# Editing a minibinder against a bacterial thioesterase domain-containing protein

Target sequence: MMETNELNTGPHEVKLDSWISCAPFEKLVGIKIEMAENGRACLTMPFVYELAQGQGLAHGGAIVTLADTAVAIAIKSVVPPGNRFGTTSLSAKFLRPVKKGILTAKAEAVMVKERQVEGKTTVFDDENRPVMEFSAVFKLAGKGMSSTQK

Starting binder, the first template: SMSDADQMLEILSYLLKKIFKSKKPLTKLQAKNAVNLAKMGLKKGSKKLKKRLKKLVENAEDESEDPEDKKAKKKLKRTLKKELRKHGVKVKDN

The two are predicted to dock like this:
């Protein structure tokens, strides 16, 4: 039985192990970075029990987390440390339910406008079948500007 | 404070160092991102960062061991020199 005196609801200071590494939420959901180079990334996430939705399938939100993180990691493989960025919009097409196994996300990031990045991820099940097509727009924060979107 | 164009030129310089120091083949995505960053940054980038980019492109040594990759990286270098010249930067032909 966990004892709780008071929840720490932030603010939080997060220190990453390195520029390309998992943040606390990514560690919580079990994301691993398999490859990150030159605008591409490959990430995995085992479908552990805690990621199940109410019908026993992998929660769509967990799959979106994996896909969005894959784009973010692909961006970090192109931009140097110290650049802040965040997702400004995303869309996901759920192609196939996930009942078991390890999910694999493969992402690419393309610099398209000043401080704007287009990202795409395909998520695969352990039979190499696509389960999600994901796209997102990210924005790099200006180096002398505040950004409230991330 | 750094302009958006200067930020793009700094990202480009970072990317090019990785491309030219790598033995791995140049990918289409790498080339696309490099050219996009150059076009975005050279329009309004500072003379300081344009000069820095010029030296990086002129002095880049290709670490590739594969002849087709050497050819691809040489083509990228040539394309970047053309972009620099288009925006008023004098670059050696070598």
């Amino acid at each position: 039985m966990m004892e709780t005196n008071e929840l720490n609801t932030g603010p939080h200071e997060v220190k990453l192990d390195s520029w390309i590494s998992c943040a606390p939420f990514e560690k919580l959901v079990g994301i691993k970075i398999e490859m990150a180079e030159n605008g591409r990334a490959c990430l995995t996430m085992p479908f552990v029990y805690e990621l199940a939705q109410g019908q026993g399938l992998a929660h769509g939100g967990a799959i979106v987390t994996l896909a969005d993180t894959a784009v973010a990691i692909a961006i970090k493989s192109v931009v140097p440390p110290g650049n802040r960025f965040g997702t400004t919009s995303l869309s996901a097409k759920f192609l196939r339910p996930v009942k078991k196994g390890i999910l694999t996300a493969k992402a690419e990031a393309v610099m398209v406008k000043e401080r704007q990045v287009e990202g795409k991820t395909t998520v695969f099940d352990d039979e190499n079948r696509p389960v999600m097509e994901f796209s997102a727009v990210f924005k790099l924060a200006g180096k002398g500007m505040s950004s409230t979107q991330k | 404070s750094m302009s958006d164009a200067d930020q793009m030129l700094e990202i480009l310089s970072y990317l090019l160092k990785k491309i030219f120091k790598s033995k791995k083949p140049l990918t289409k995505l790498q080339a696309k991102n490099a050219v996009n960053l150059a076009k975005m940054g050279l329009k309004k980038g500072s003379k300081k960062l344009k000069k820095r980019l010029k030296k990086l492109v002129e002095n880049a040594e290709d670490e590739s061991e594969d002849p087709e990759d050497k050819k691809a990286k040489k083509k990228l270098k040539r394309t970047l020199k053309k972009e620099l010249r288009k925006h008023g930067v004098k670059v050696k032909d070598n």

All structures here are computed, and every gain, loss or retention of binding is a prediction rather than a measurement.

## Design 1: Q7W

Problem: Gln7, in the binder's first helix, hydrogen-bonds to target Asn83 and the backbone of target Ala141. How does tryptophan fare here?

Solution: Predicted binding is reduced. Trp7 still bonds to target Asn83 and rests against it and Leu140, but the Ala141 bond disappears, and binder Met2 leaves target Lys143. The added packing apparently cannot repay these losses.

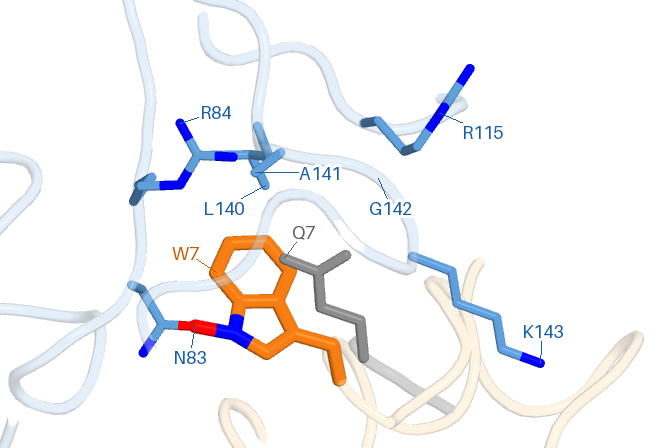
Q7W, with the old side chain gray, the new one orange, and target residues including Asn83, Leu140 and Ala141 blue. These views use one predicted model apiece and draw its polar contacts as dashes; the discussion ignores those that don't recur across predictions.

## Design 2: L37Q

Problem: Leu37, in the binder's second helix, lies against target Met111. What does glutamine do?

Solution: The design scores far below the template. No reliable bound arrangement emerges, plausibly because a polar amide is costly to bury against methionine.

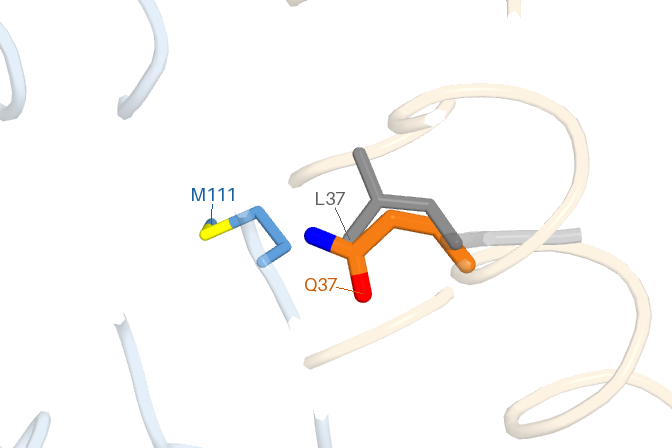
L37Q beside target Met111.

## Design 3: A5G and M40I

Problem: Binder Ala5, in the first helix, grazes target Glu114, while Met40, in the second, covers target Met111, Val112, Lys113 and Glu114. What follows from glycine and isoleucine, respectively?

Solution: The predicted effect is positive, and this design becomes the template. Gly5 still grazes Glu114, and Ile40 keeps its predecessor's contacts except Met111. A stiffer, branched side chain may suit this stretch, but neither edit can be credited alone.

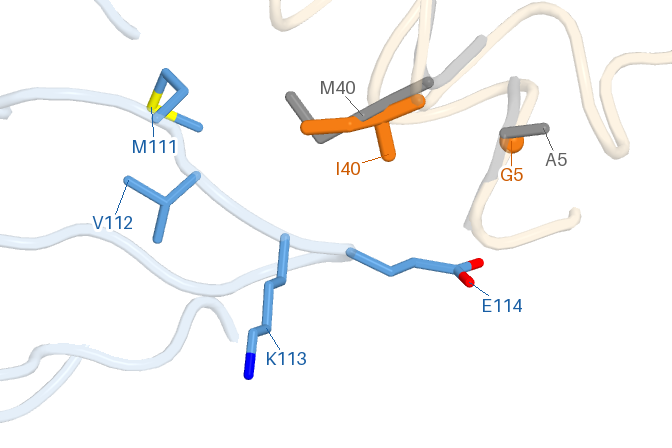
M40I and A5G with target Met111 through Glu114.

## Design 4: N36M

Problem: Asn36, in the binder's second helix, hydrogen-bonds to the backbone of target Met111. How does methionine compare?

Solution: It comes out behind in the prediction. Met36 only brushes target Met111 and Val112. The backbone of this strand probably needs a polar partner.

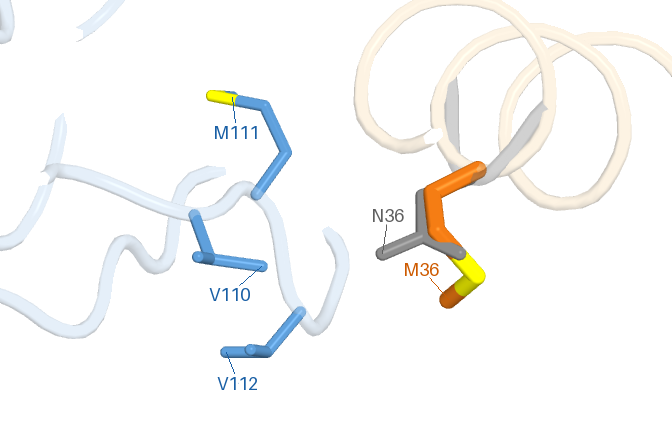
N36M near target Val110, Met111 and Val112.

## Design 5: I40L

Problem: Binder Ile40 sits against target Val112, Lys113 and Glu114. What happens with its isomer, leucine?

Solution: The design is inferior by the score. Leu40 retains Lys113 and Glu114 but loses Val112, suggesting that isoleucine's shape better matches the hydrophobic part of this patch.

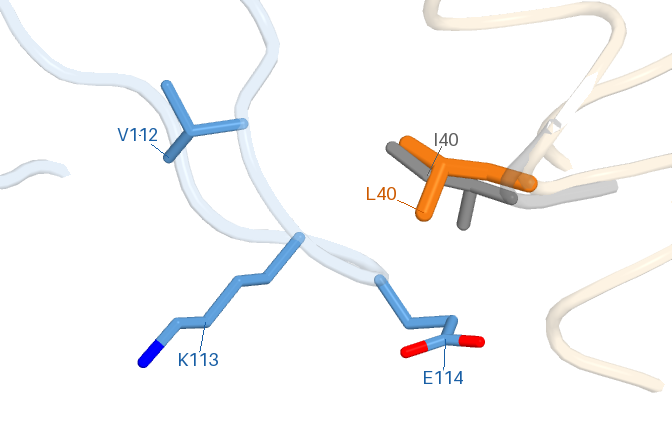
I40L beside target Val112, Lys113 and Glu114.

## Design 6: I11V

Problem: Ile11, in the binder's first helix, contacts target Val79. What is the effect of the smaller valine?

Solution: The predicted effect is negative. Val11 touches target Pro80 as well as Val79, so the contacts alone do not explain this. It may fill the space less completely.

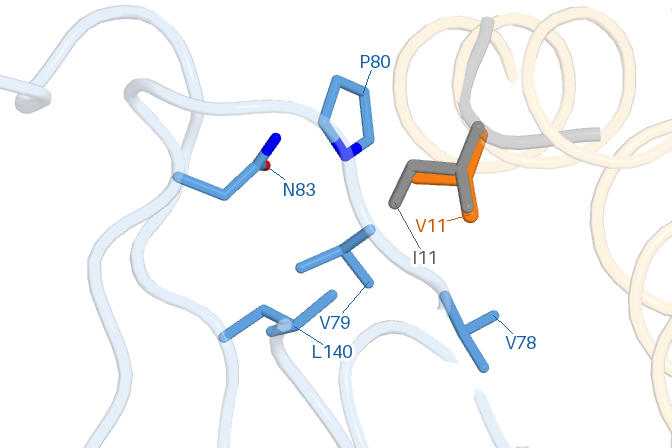
I11V near target Val79 and Pro80.

## Design 7: L29V

Problem: Leu29, in the binder's second helix, rests on target Gly39, Arg40 and Glu108. Where does valine rank?

Solution: It scores below the template. Val29 keeps Gly39 and Glu108 but loses Arg40, probably for lack of reach.

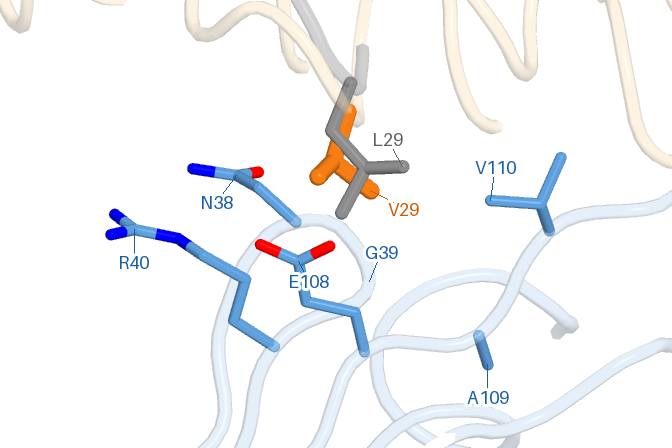
L29V with target Gly39, Arg40 and Glu108.

## Design 8: I11F

Problem: Binder Ile11, against target Val79, becomes phenylalanine. What does an aromatic ring bring?

Solution: Predicted binding is reduced. Phe11 reaches target Val79, Pro80, Asn83, Met111 and Leu140, while binder Met2 loses target Lys143. The ring may nudge the helix out of place, so touching more residues need not mean fitting better.

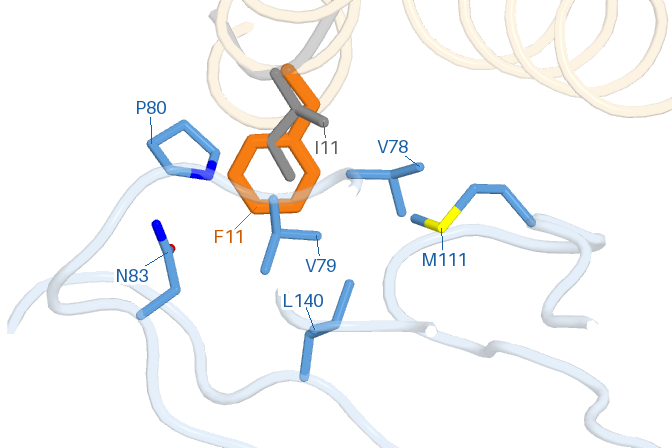
I11F among target Val79, Pro80, Asn83, Met111 and Leu140.

## Design 9: Y14R

Problem: Tyr14, in the binder's first helix, lies over target Val79 and Pro80. How does arginine perform?

Solution: The design comes out behind in the prediction. Arg14 keeps only Pro80, and binder Met8 loses target Arg115. A ring likely covers this nonpolar patch better than a flexible, charged chain.

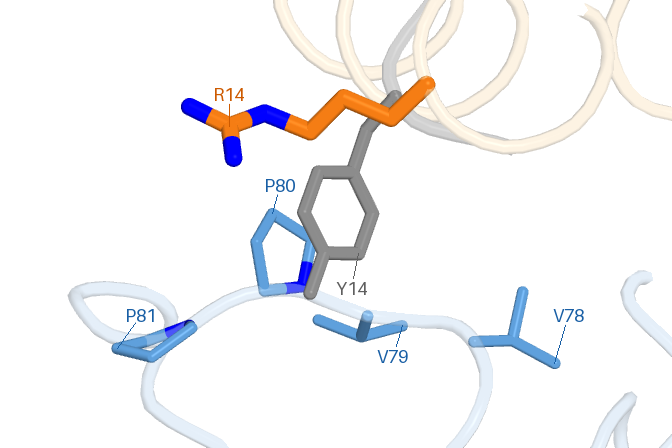
Y14R beside target Val78 through Pro81.

## Design 10: D4G

Problem: Asp4, in the binder's first helix, forms a salt bridge with target Arg115 and also touches the like-charged target Glu114. What follows from removing its side chain?

Solution: Predicted binding is improved, and D4G joins the template. Gly4 hardly touches either residue, but the binder gains hydrogen bonds to Arg115 from Gln7 and the Met2 backbone, and its Met8 settles against Glu114. Relieved repulsion and these new contacts seem to outweigh the salt bridge.

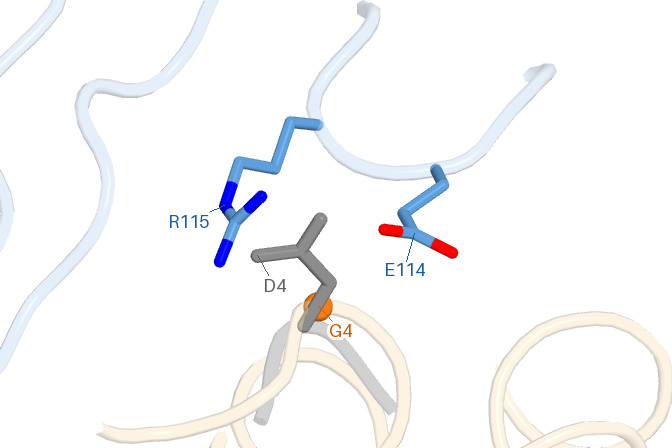
D4G near target Glu114 and Arg115.

## Design 11: I11R

Problem: Binder Ile11 still rests on target Val79. What does arginine do there?

Solution: The predicted effect is strongly negative. The complex cannot be modelled with confidence, probably because a charge is now forced into a largely hydrophobic site.

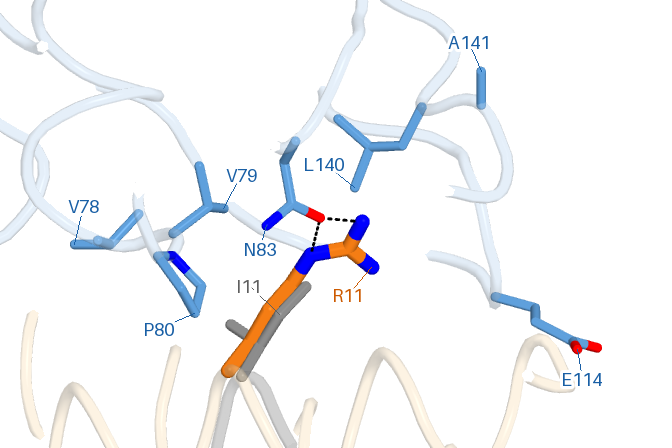
I11R with target Val79, Pro80 and Leu140.

## Design 12: K74R

Problem: Lys74, in the binder's fourth helix, has no persistent target contact. How does arginine compare?

Solution: Predicted binding is essentially unchanged, and the template keeps lysine. Arg74 likewise makes no lasting contact and preserves the charge, which likely explains the tie.

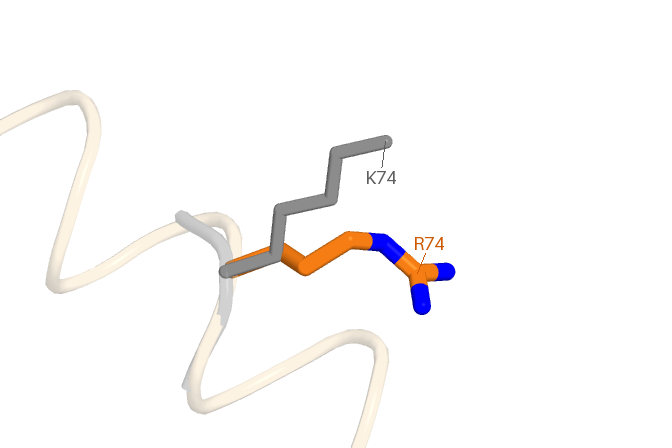
K74R, with no target residue close enough to show.

## Design 13: N33D

Problem: Asn33, in the binder's second helix, hydrogen-bonds to the backbone of target Ala109 and Met111. How does the similarly shaped aspartate fare?

Solution: It is far inferior by the score, and no dependable placement is found. Asparagine both donates and accepts hydrogen bonds, whereas charged aspartate only accepts, so it probably cannot pair with this strand in the same way.

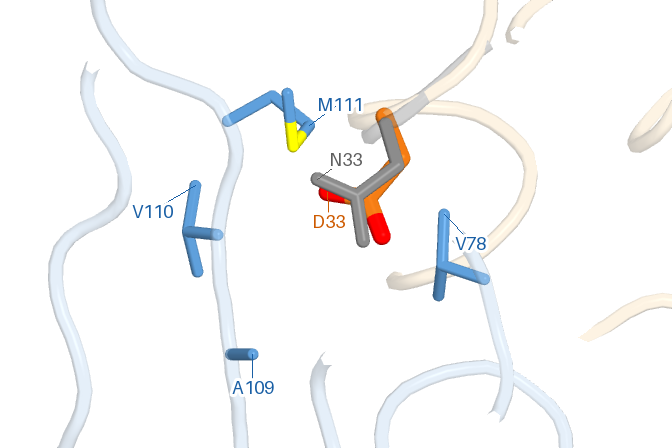
N33D laid onto the template's pose, near target Ala109, Val110 and Met111.

## Design 14: G4D and Q7E

Problem: Binder Gly4 skims target Glu114 and Arg115, while binder Gln7 hydrogen-bonds to target Asn83, Arg115 and the Ala141 backbone. What if both become acidic?

Solution: The design comes out far behind in the prediction. Asp4 regains its Arg115 salt bridge beside Glu114, but Glu7 makes none of glutamine's hydrogen bonds. Binder Met2, Met8 and Glu10 lose their links to target Arg115, Glu114 and Lys143, respectively, although binder Lys44 gains a salt bridge with Glu114. Undoing D4G likely explains part of the drop, and Q7E is not tested alone.

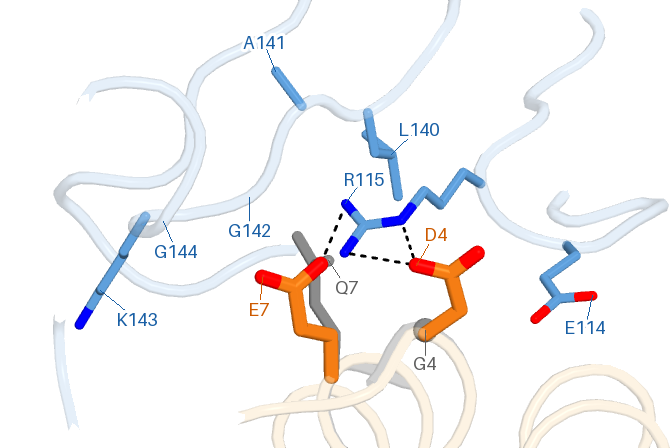
Q7E and G4D near target Glu114, Arg115, Ala141 and Lys143.

## Design 15: L37M

Problem: Binder Leu37 contacts target Met111. What happens with methionine, another hydrophobic residue?

Solution: The design scores below the template. Met37 keeps the contact and the binder's Gly4 backbone bonds to target Glu114, but binder Met8 leaves target Glu114 and Arg115. Leucine's shape, as well as its nonpolar character, appears to matter.

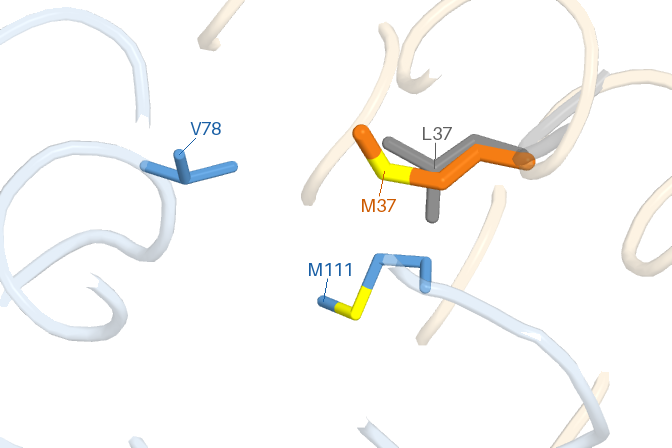
L37M beside target Val78 and Met111.

## Design 16: L15I

Problem: Leu15, in the binder's first helix, makes no consistent target contact. What is the effect of isoleucine?

Solution: The design is superior by the score and becomes the template. Ile15 meets target Val78, probably because branching nearer the backbone brings a nonpolar group within reach.

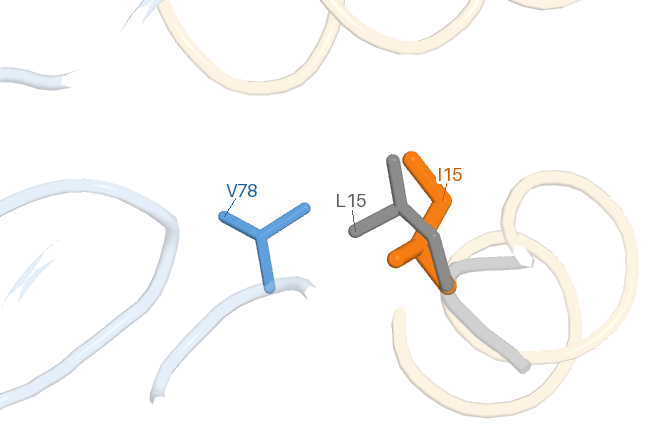
L15I beside target Val78.

## Design 17: S3W and M8D

Problem: Ser3, in the binder's opening loop, brushes target Arg115, while Met8, in its first helix, leans on target Glu114 and Arg115. How do tryptophan and aspartate, respectively, perform?

Solution: Predicted binding is reduced. Trp3 finds no stable contact, and Asp8 bonds to the Arg115 backbone but sits near the negative Glu114. Binder Met2 loses its bond to Arg115, although binder Gly5 gains a backbone bond to Glu114 and binder Asn33 presses on target Met111. Repulsion is a plausible cause, but the edits' effects cannot be separated.

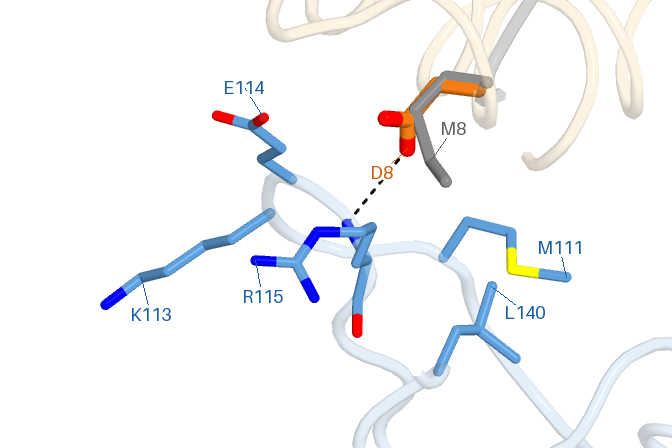
M8D near target Glu114 and Arg115.

## The final design: D4G, A5G, L15I and M40I

Design 16 is the best overall. It scores far above the start, with a confidently predicted interface.

Final sequence: SMSGGDQMLEILSYILKKIFKSKKPLTKLQAKNAVNLAKIGLKKGSKKLKKRLKKLVENAEDESEDPEDKKAKKKLKRTLKKELRKHGVKVKDN

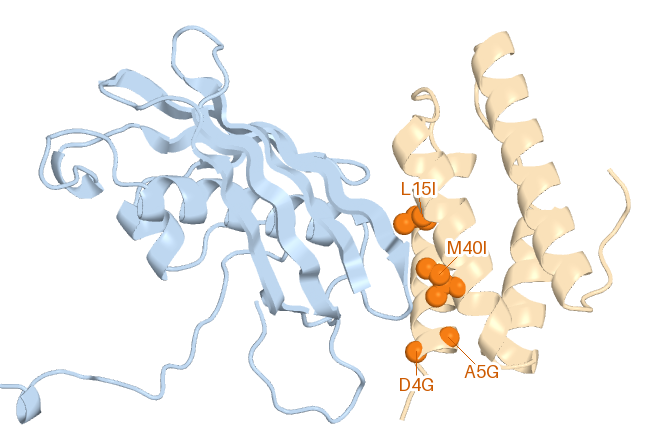
The final complex, with the target pale blue, the binder pale orange and side chains that differ from the start as orange spheres.

## What this target wants

The predictions favor neutral amides facing the target's backbone: binder Asn33 and Asn36 along the strand from Ala109 to Met111, and binder Gln7 at Ala141, where it also bonds to target Asn83 and Arg115.

They also favor closely fitted hydrophobic side chains. Binder Ile11, Tyr14 and Ile15 cover target Val78 through Pro80. Binder Leu29 reaches target Arg40, binder Leu37 meets target Met111, and binder Ile40 spans target Val112 through Glu114. At binder position 4, glycine is preferred to aspartate.

The predictions argue most strongly against arginine at binder position 11, aspartate at 33 and glutamine at 37. They also suggest avoiding acidic residues near target Glu114, trading backbone hydrogen bonds for bulk, and assuming that hydrophobic residues are interchangeable at binder positions 11, 29, 37 and 40.